We began with a minibinder of 77 residues, which lay with two helices against its target, a DUF3889 domain-containing protein from Paenibacillaceae.

The target sequence: MLWICCLSILASTAFARHPEPEPSYAKWGNMAVQETMKRYGFPIIDYLHVGRTYISARKAEEKFKLWLRKPDGKEFGVYVTIRFDPVTDRVETIGFEETNR

The starting design: GLSPAQRERLEQFLEDVAMMEEYIRKLKESGAASPEEIAALEAMFAFMIESFAERFAKRVAQEGGDEDDEEEERWLQ

The predicted pose of the binder on its target:
């Protein structure tokens, strides 16, 4: 009578064999790049997605490291942290931290 | 040959580029961004990719493939 339930359980475990990928960070990377260009006005010469961190159910961070080149040819890095609500994707803050290493 | 650190950095960059290219493609197909925004984004990423490639190749050539402590320190900080 309930053979379908047994098959559904087996199928569920088979589908769980490959965990789902994390949400694409490209939207946030685009935002980080654009906001960094607005703030500094220097060309971006390198890009690294550092990662996403879930602080709570309604608070997440996406962090990127960008490299910029000044007119005199000197380069420096900027960590960009976008804090947002992962349920709505509404941005709360965008933080910048400069680094020379 | 690439050192392990050089290989890891290149692989990460290529993965990031693939992500960004897919996002731009979706923006163009959906119409979610203006043509001006799309063009600026494409130009920005093309320049970044070219800059990475030049800097990466230069480091590999200068270090002989095995001596990349200076570059590793800069990327791993």
């Amino acid at each position: 009578m309930l053979w379908i339930c047994c098959l559904s359980i087996l199928a569920s475990t088979a589908f769980a064999r490959h965990p789902e990928p994390e949400p694409s960070y490209a939207k946030w990377g685009n935002m980080a790049v654009q906001e960094t260009m607005k703030r500094y006005g220097f060309p971006i010469i390198d890009y690294l997605h550092v990662g996403r961190t879930y602080i709570s159910a309604r608070k997440a961070e996406e962090k990127f490291k960008l490299w910029l080149r000044k007119p005199d040819g000197k380069e420096f890095g900027v960590y960009v942290t976008i804090r947002f609500d992962p349920v709505t994707d509404r941005v709360e803050t965008i933080g910048f931290e400069e680094t020379n290493r | 040959g690439l050192s392990p650190a050089q290989r890891e950095r290149l692989e990460q960059f290529l993965e990031d580029v693939a992500m960004m290219e897919e996002y731009i493609r979706k923006l163009k197909e959906s119409g979610a961004a203006s043509p001006e925004e799309i063009a600026a984004l494409e130009a920005m990423f093309a320049f970044m990719i070219e800059s990475f490639a030049e800097r990466f190749a230069k480091r590999v050539a200068q270090e002989g493939g095995d001596e990349d402590d200076e570059e590793e320190e800069r990327w791993l900080q």

Every complex here was modeled, and every binding outcome was predicted from those models rather than measured.

On the binder's first helix, R9 formed a salt bridge with target D46, and D16 hydrogen-bonded to target Y25. Further along, M19, M20 and Y23 rested on a target surface made of Y25, A26, K27, N30 and Y47. The second helix ran from the target's helical N30, V33 and M37 across to the strand carrying I45, D46 and Y47. Each step changed the best binder so far, which I'll call the reference.

The first step was F52->A, in the second helix, where the phenylalanine had rested against target D46. This was computed to be strongly unfavorable, and the binder could no longer be placed with confidence. Alanine keeps only a methyl group, so losing the ring probably left a gap in the packing beside the target strand.

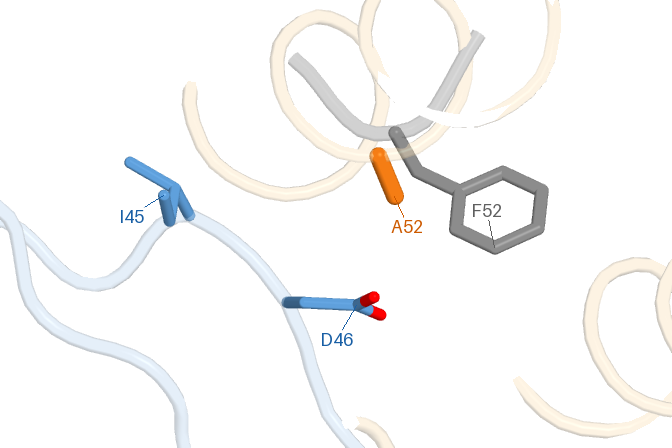
F52->A near target I45 and D46, with the old side chain in gray, the new one in orange and target residues in blue. In every panel, a dashed line is a polar contact in that particular model; the text follows the consensus of the predictions, so the two can differ.

Next came R55->K, a turn further along. The arginine had lain against target I45 and formed salt bridges with target D46 and E75. The computed effect was highly unfavorable, with no reliable binding arrangement. Lysine preserved the charge, which suggested that arginine's reach and broad, forked tip mattered for engaging both acids.

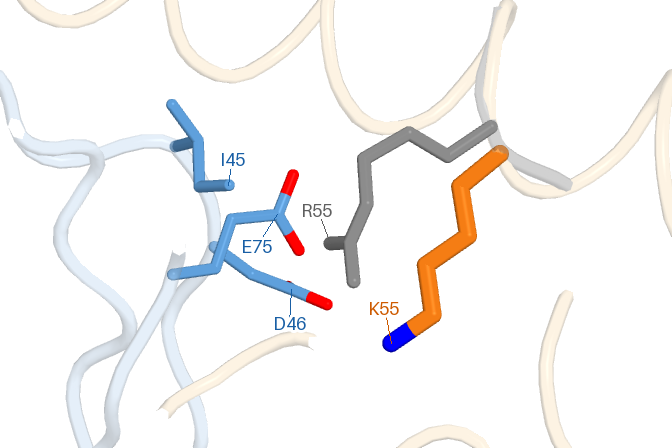
R55->K with target I45, D46 and E75.

In the first helix, F13->P replaced a residue that had only grazed target D46 and Y47. It was computed to be very unfavorable, and no dependable complex emerged. Proline lacks the backbone hydrogen that a helix needs, so it may have distorted this one, although losing the aromatic ring could have been enough.

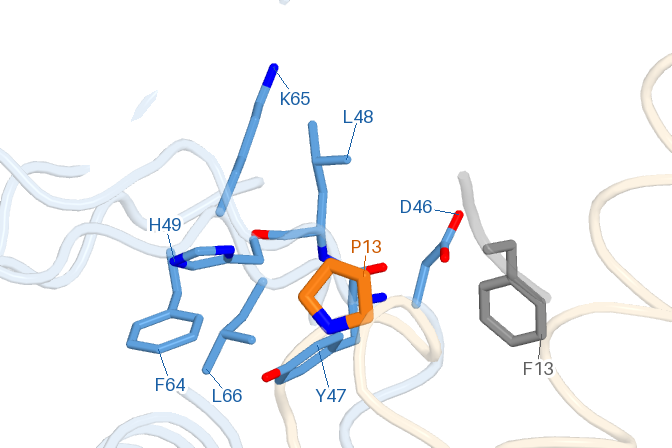
F13->P near the target stretches D46 to H49 and F64 to L66.

D16->E lengthened an acid in the first helix that had hydrogen-bonded to target Y25 and nestled against both that ring and target Y47. The prediction was sharply unfavorable, leaving the binder's position uncertain. Since the charge was unchanged, the extra methylene presumably carried the carboxylate past the spot where it fitted.

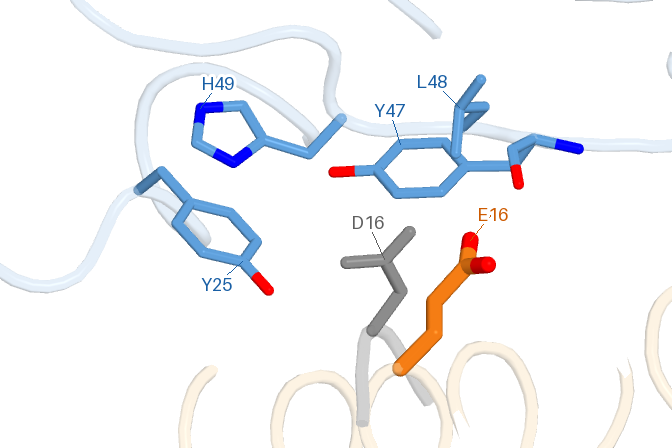
D16->E among target Y25, Y47, L48 and H49.

Still on the starting design, Q12->L changed a first-helix glutamine that had brushed target Y25, L48 and H49. This was computed to be strongly favorable, and it became the reference. The binder shifted, and the leucine settled against target L48. A nonpolar contact between leucines plausibly helped to seat this version of the binder, though its effect was hard to separate from the shift.

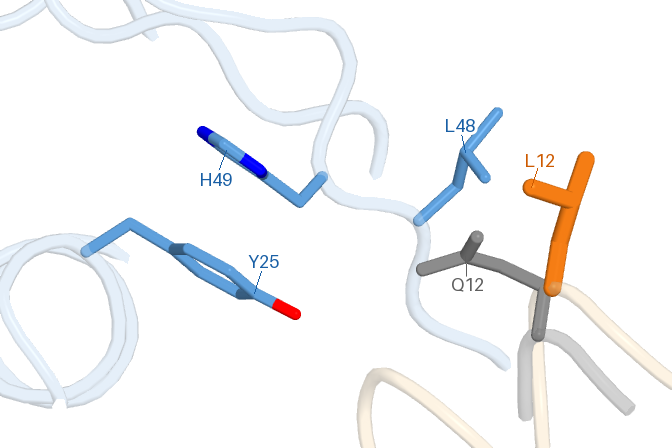
Q12->L beside target Y25, L48 and H49.

With L12 carried forward, the next change was D16->Q. In this reference, the aspartate hydrogen-bonded to target Y25 and the backbone of target H49, and leaned on target Y47. The change came out as heavily unfavorable in the computation, and no convincing placement was found. A longer, neutral side chain apparently could not stand in for the short acid.

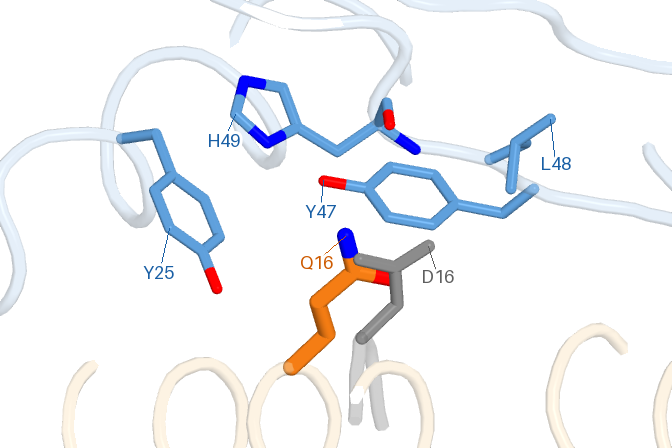
D16->Q with target Y25, Y47, L48 and H49.

E21->Q removed a charge from a first-helix position that had no consistent contact with the target. The result was computed to be very unfavorable. The glutamine made no lasting contact either, but the binder moved, and its L41 picked up target Q34. These contacts did not explain the loss.

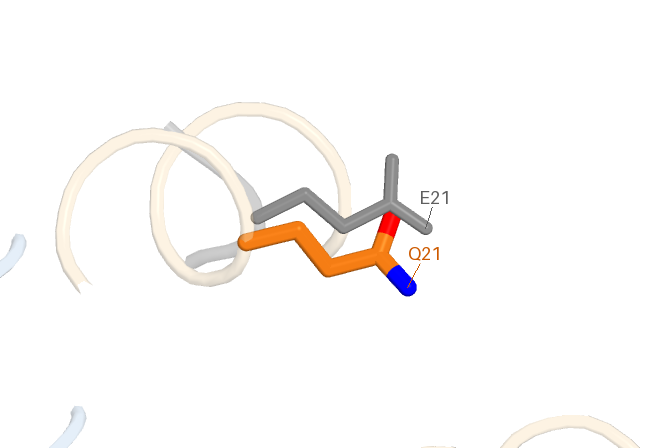
E21->Q on the binder, with no target residue near enough to draw.

Then came M48->I, in the second helix, where methionine had stretched across target I44, I45, D46 and Y47. The computed outcome was highly favorable, so the reference now carried Q12->L/M48->I. Isoleucine touched target I44, D46 and Y47, while binder F45 gained packing against target V33 and Y47. The shorter, branched and less flexible side chain may have fitted the strand more snugly and let its aromatic neighbor settle in.

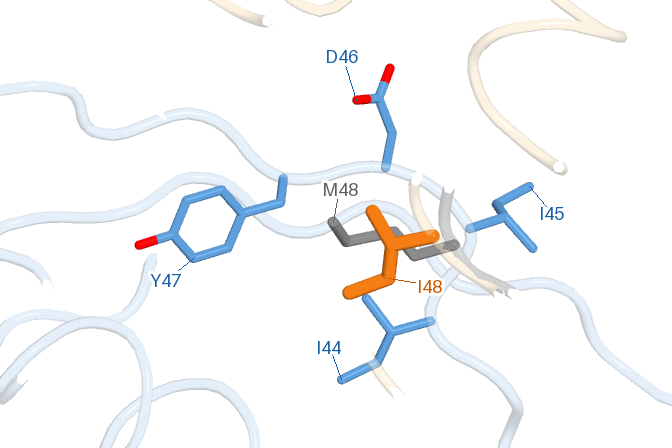
M48->I against target I44, I45, D46 and Y47.

M20->L changed a first-helix methionine that by then rested on target A26 and N30. It was computed to be unfavorable and was dropped. Leucine only skimmed target A26, and the binder shifted. Its M44 and F45 gained target Q34 and N30, respectively, but its F47 lost target I45 and its I48 lost target Y47. Methionine's reach probably let it meet the target helix without pulling the binder off the strand.

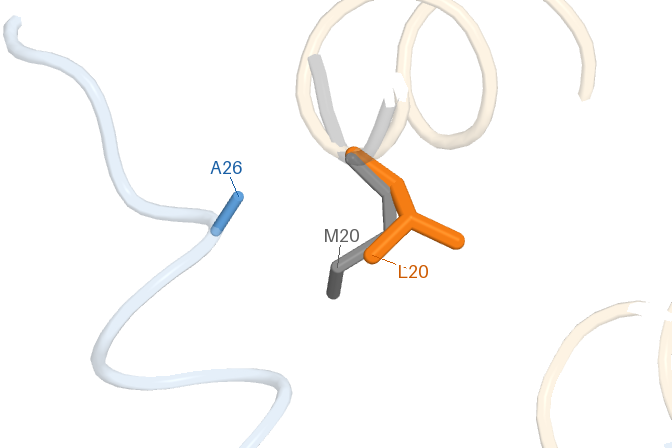
M20->L near target A26, with the old binder laid onto the new pose.

F13->N put a small polar residue where the ring had made only glancing contact with target D46 and Y47. Here the prediction was severely unfavorable, and the binder had no trustworthy position. Both asparagine and proline had now fared badly, so helix breaking by proline was unlikely to be the whole story. The phenylalanine may have supported the binder's own hydrophobic packing.

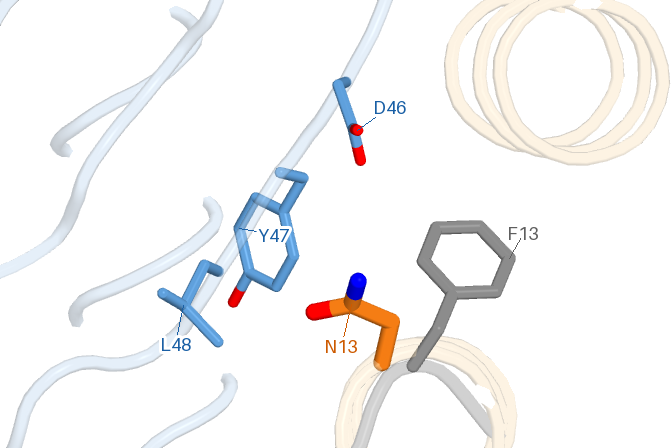
F13->N near target D46, Y47 and L48.

D16->Q then came up again, this time with I48 in the binder. The aspartate had packed against target Y25, Y47 and H49, with hydrogen bonds to Y25 and the H49 backbone. The change was computed to be unfavorable, though less so than before. In a shifted complex, glutamine touched target Y25, Y47 and L48 and bonded to the backbones of Y47 and H49. However, the hydrogen bond to Y25 vanished, and binder I48 lost target Y47. As with glutamate, the extra length seemed to be the difficulty.

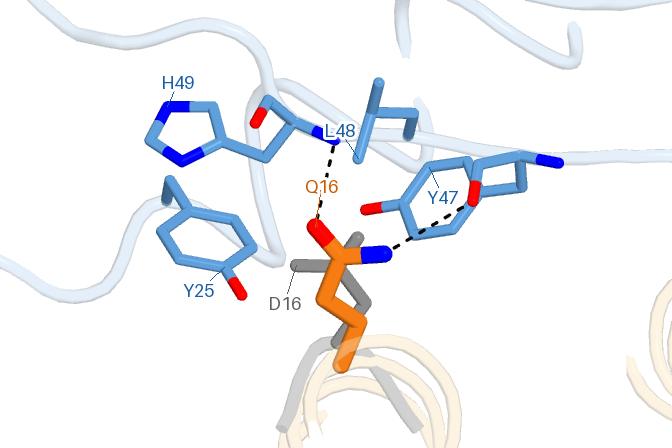
D16->Q in the I48 binder, beside target Y25, Y47, L48 and H49.

L14->I moved the branch point of a first-helix side chain that had no stable target contact. The computed effect was about neutral, and the reference stayed. Isoleucine also remained out of the interface, where a similar nonpolar bulk presumably served equally well.

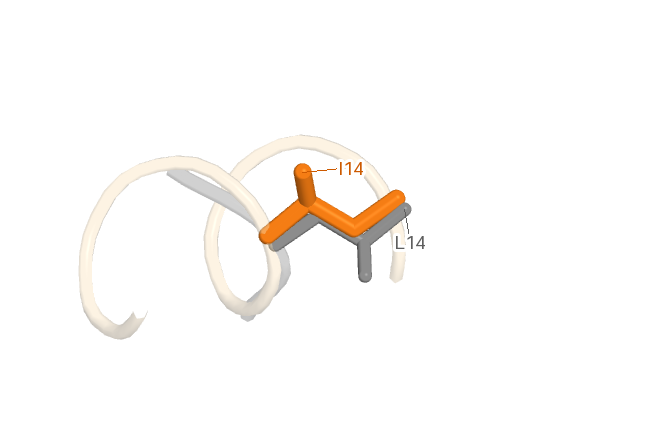
L14->I, with no target residue within drawing range.

In the second helix, M44->Q replaced a methionine lying on target V33 and M37. This was computed to make little difference and was not kept. Glutamine held on to V33 but lost M37, which suggested that its methylenes supplied enough packing and that the M37 contact was dispensable.

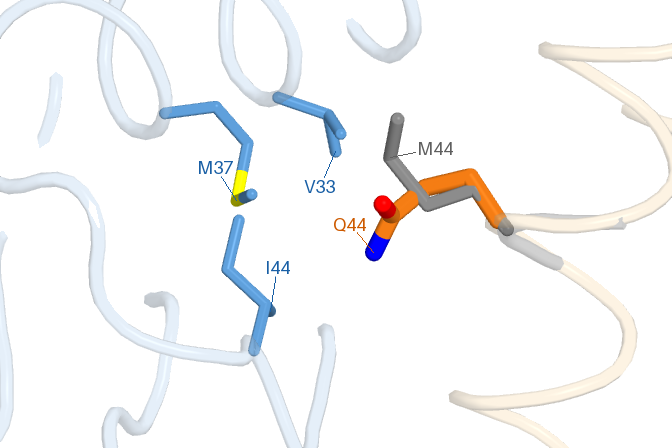
M44->Q near target V33, M37 and I44, with the old binder laid onto the new pose.

L12->Q restored the original residue where leucine had been touching target L48. The prediction was essentially unchanged, and leucine stayed in the reference. Glutamine now packed against L48 as well. So the large earlier gain seemed to depend on context: once I48 was in the binder, it may have been seated well enough for either residue to serve.

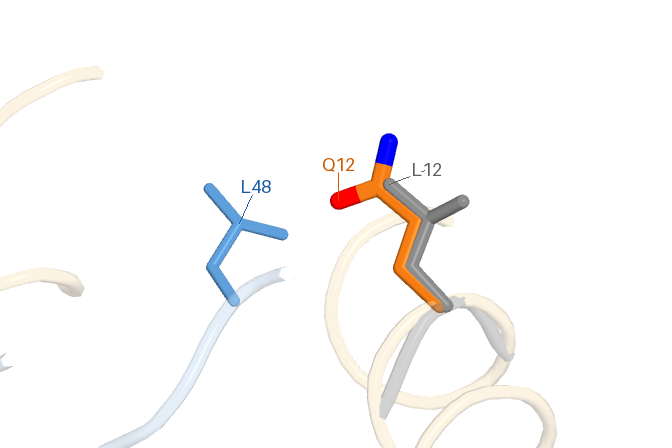
L12->Q beside target L48, with the old binder laid onto the new pose.

I24->V trimmed a first-helix residue with no persistent target contact. It was computed to be roughly neutral and was left behind. Valine stayed off the target too, but nearby contacts rearranged. Binder D16 gained a backbone hydrogen bond with target Y25, binder M19 reached target A26, binder M20 traded target A26 and N30 for Y47, and binder L41 lost target N30. Those gains and losses may have canceled out.

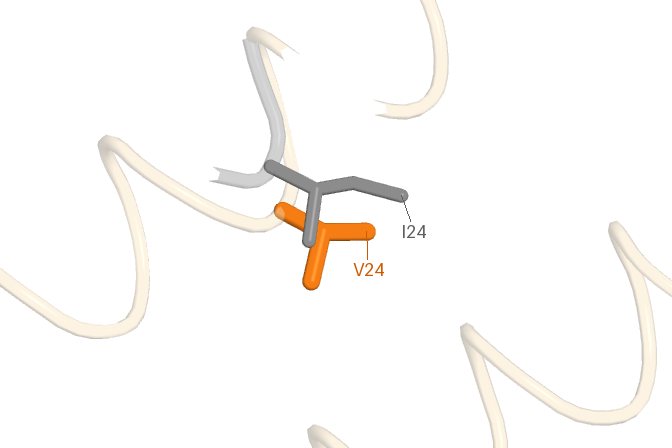
I24->V, with no target residue close enough to show.

F47->W enlarged a second-helix ring that had sat on target P43 and I45. The computed result was neither favorable nor unfavorable, so phenylalanine remained. Tryptophan made only light contact with target P43, I44 and I45, suggesting that close packing here contributed little.

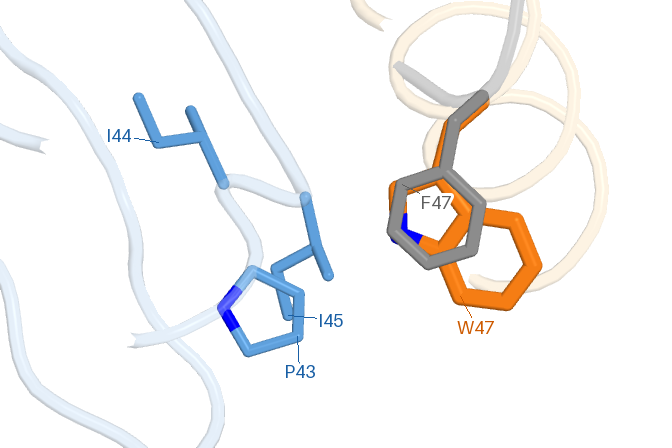
F47->W by target P43, I44 and I45.

M19->E introduced an acid in the first helix, where methionine had covered target S24 and Y25. Predicted binding stayed about level, and the reference was retained. Glutamate kept the Y25 contact and gave up S24. Its carbon stem could probably lie against the tyrosine while the charge faced water.

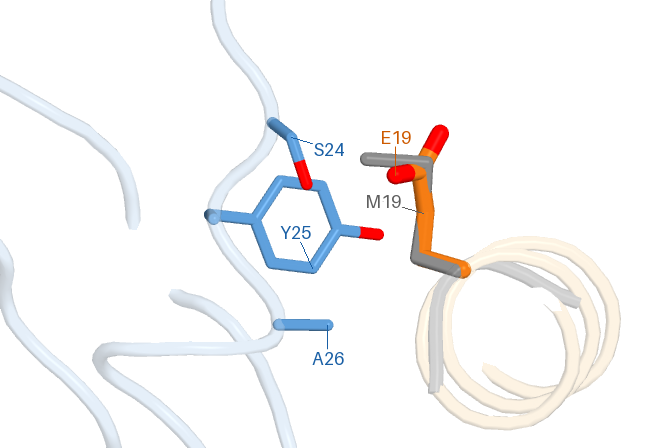
M19->E near target S24, Y25 and A26, with the old binder laid onto the new pose.

The best design overall was therefore Q12->L/M48->I. It was computed to be far more favorable than the start, and its interface was modeled with confidence.

Its sequence: GLSPAQRERLELFLEDVAMMEEYIRKLKESGAASPEEIAALEAMFAFIIESFAERFAKRVAQEGGDEDDEEEERWLQ

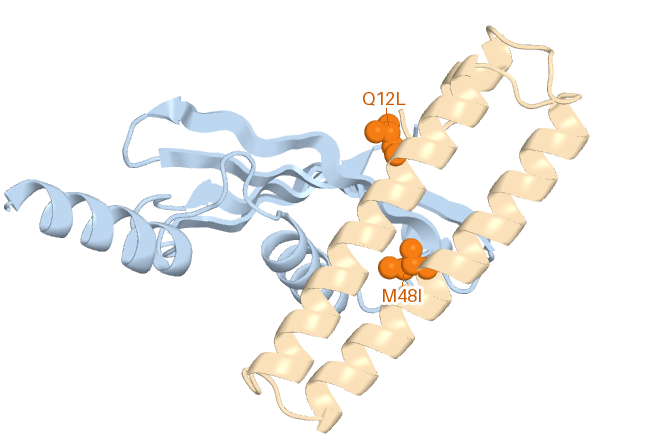
The whole final complex, with the target in pale blue, the binder in pale orange and the changed side chains, L12 and I48, as orange spheres.

So what did this target want from a binder? The predictions favored polar side chains of particular shapes. One was a short acid at binder position 16, bonding to target Y25 and the H49 backbone. Another was arginine at 55, bridging target D46 and E75 despite the like charge of target R69 nearby. Binder R9 also paired with target D46, and binder Y23 covered target A26, K27 and N30, though neither was varied.

Alongside these, the predictions favored well-fitted nonpolar packing: isoleucine at binder position 48 against target I44, D46 and Y47, with binder F45 beside it, and methionine at 20 reaching the target helix. Leucine at 12 suited target L48, although glutamine did as well once isoleucine occupied 48. Binder positions 14, 19, 24, 44 and 47 each tolerated the one alternative tried.

The changes to avoid, by these predictions, were lengthening binder D16, swapping R55 for lysine, replacing M20 with leucine, neutralizing E21, and removing the rings of F13 or F52, the latter tested only in the starting design. F13 and E21 had little or no contact with the target, so lying outside the main interface did not make a binder residue safe to change.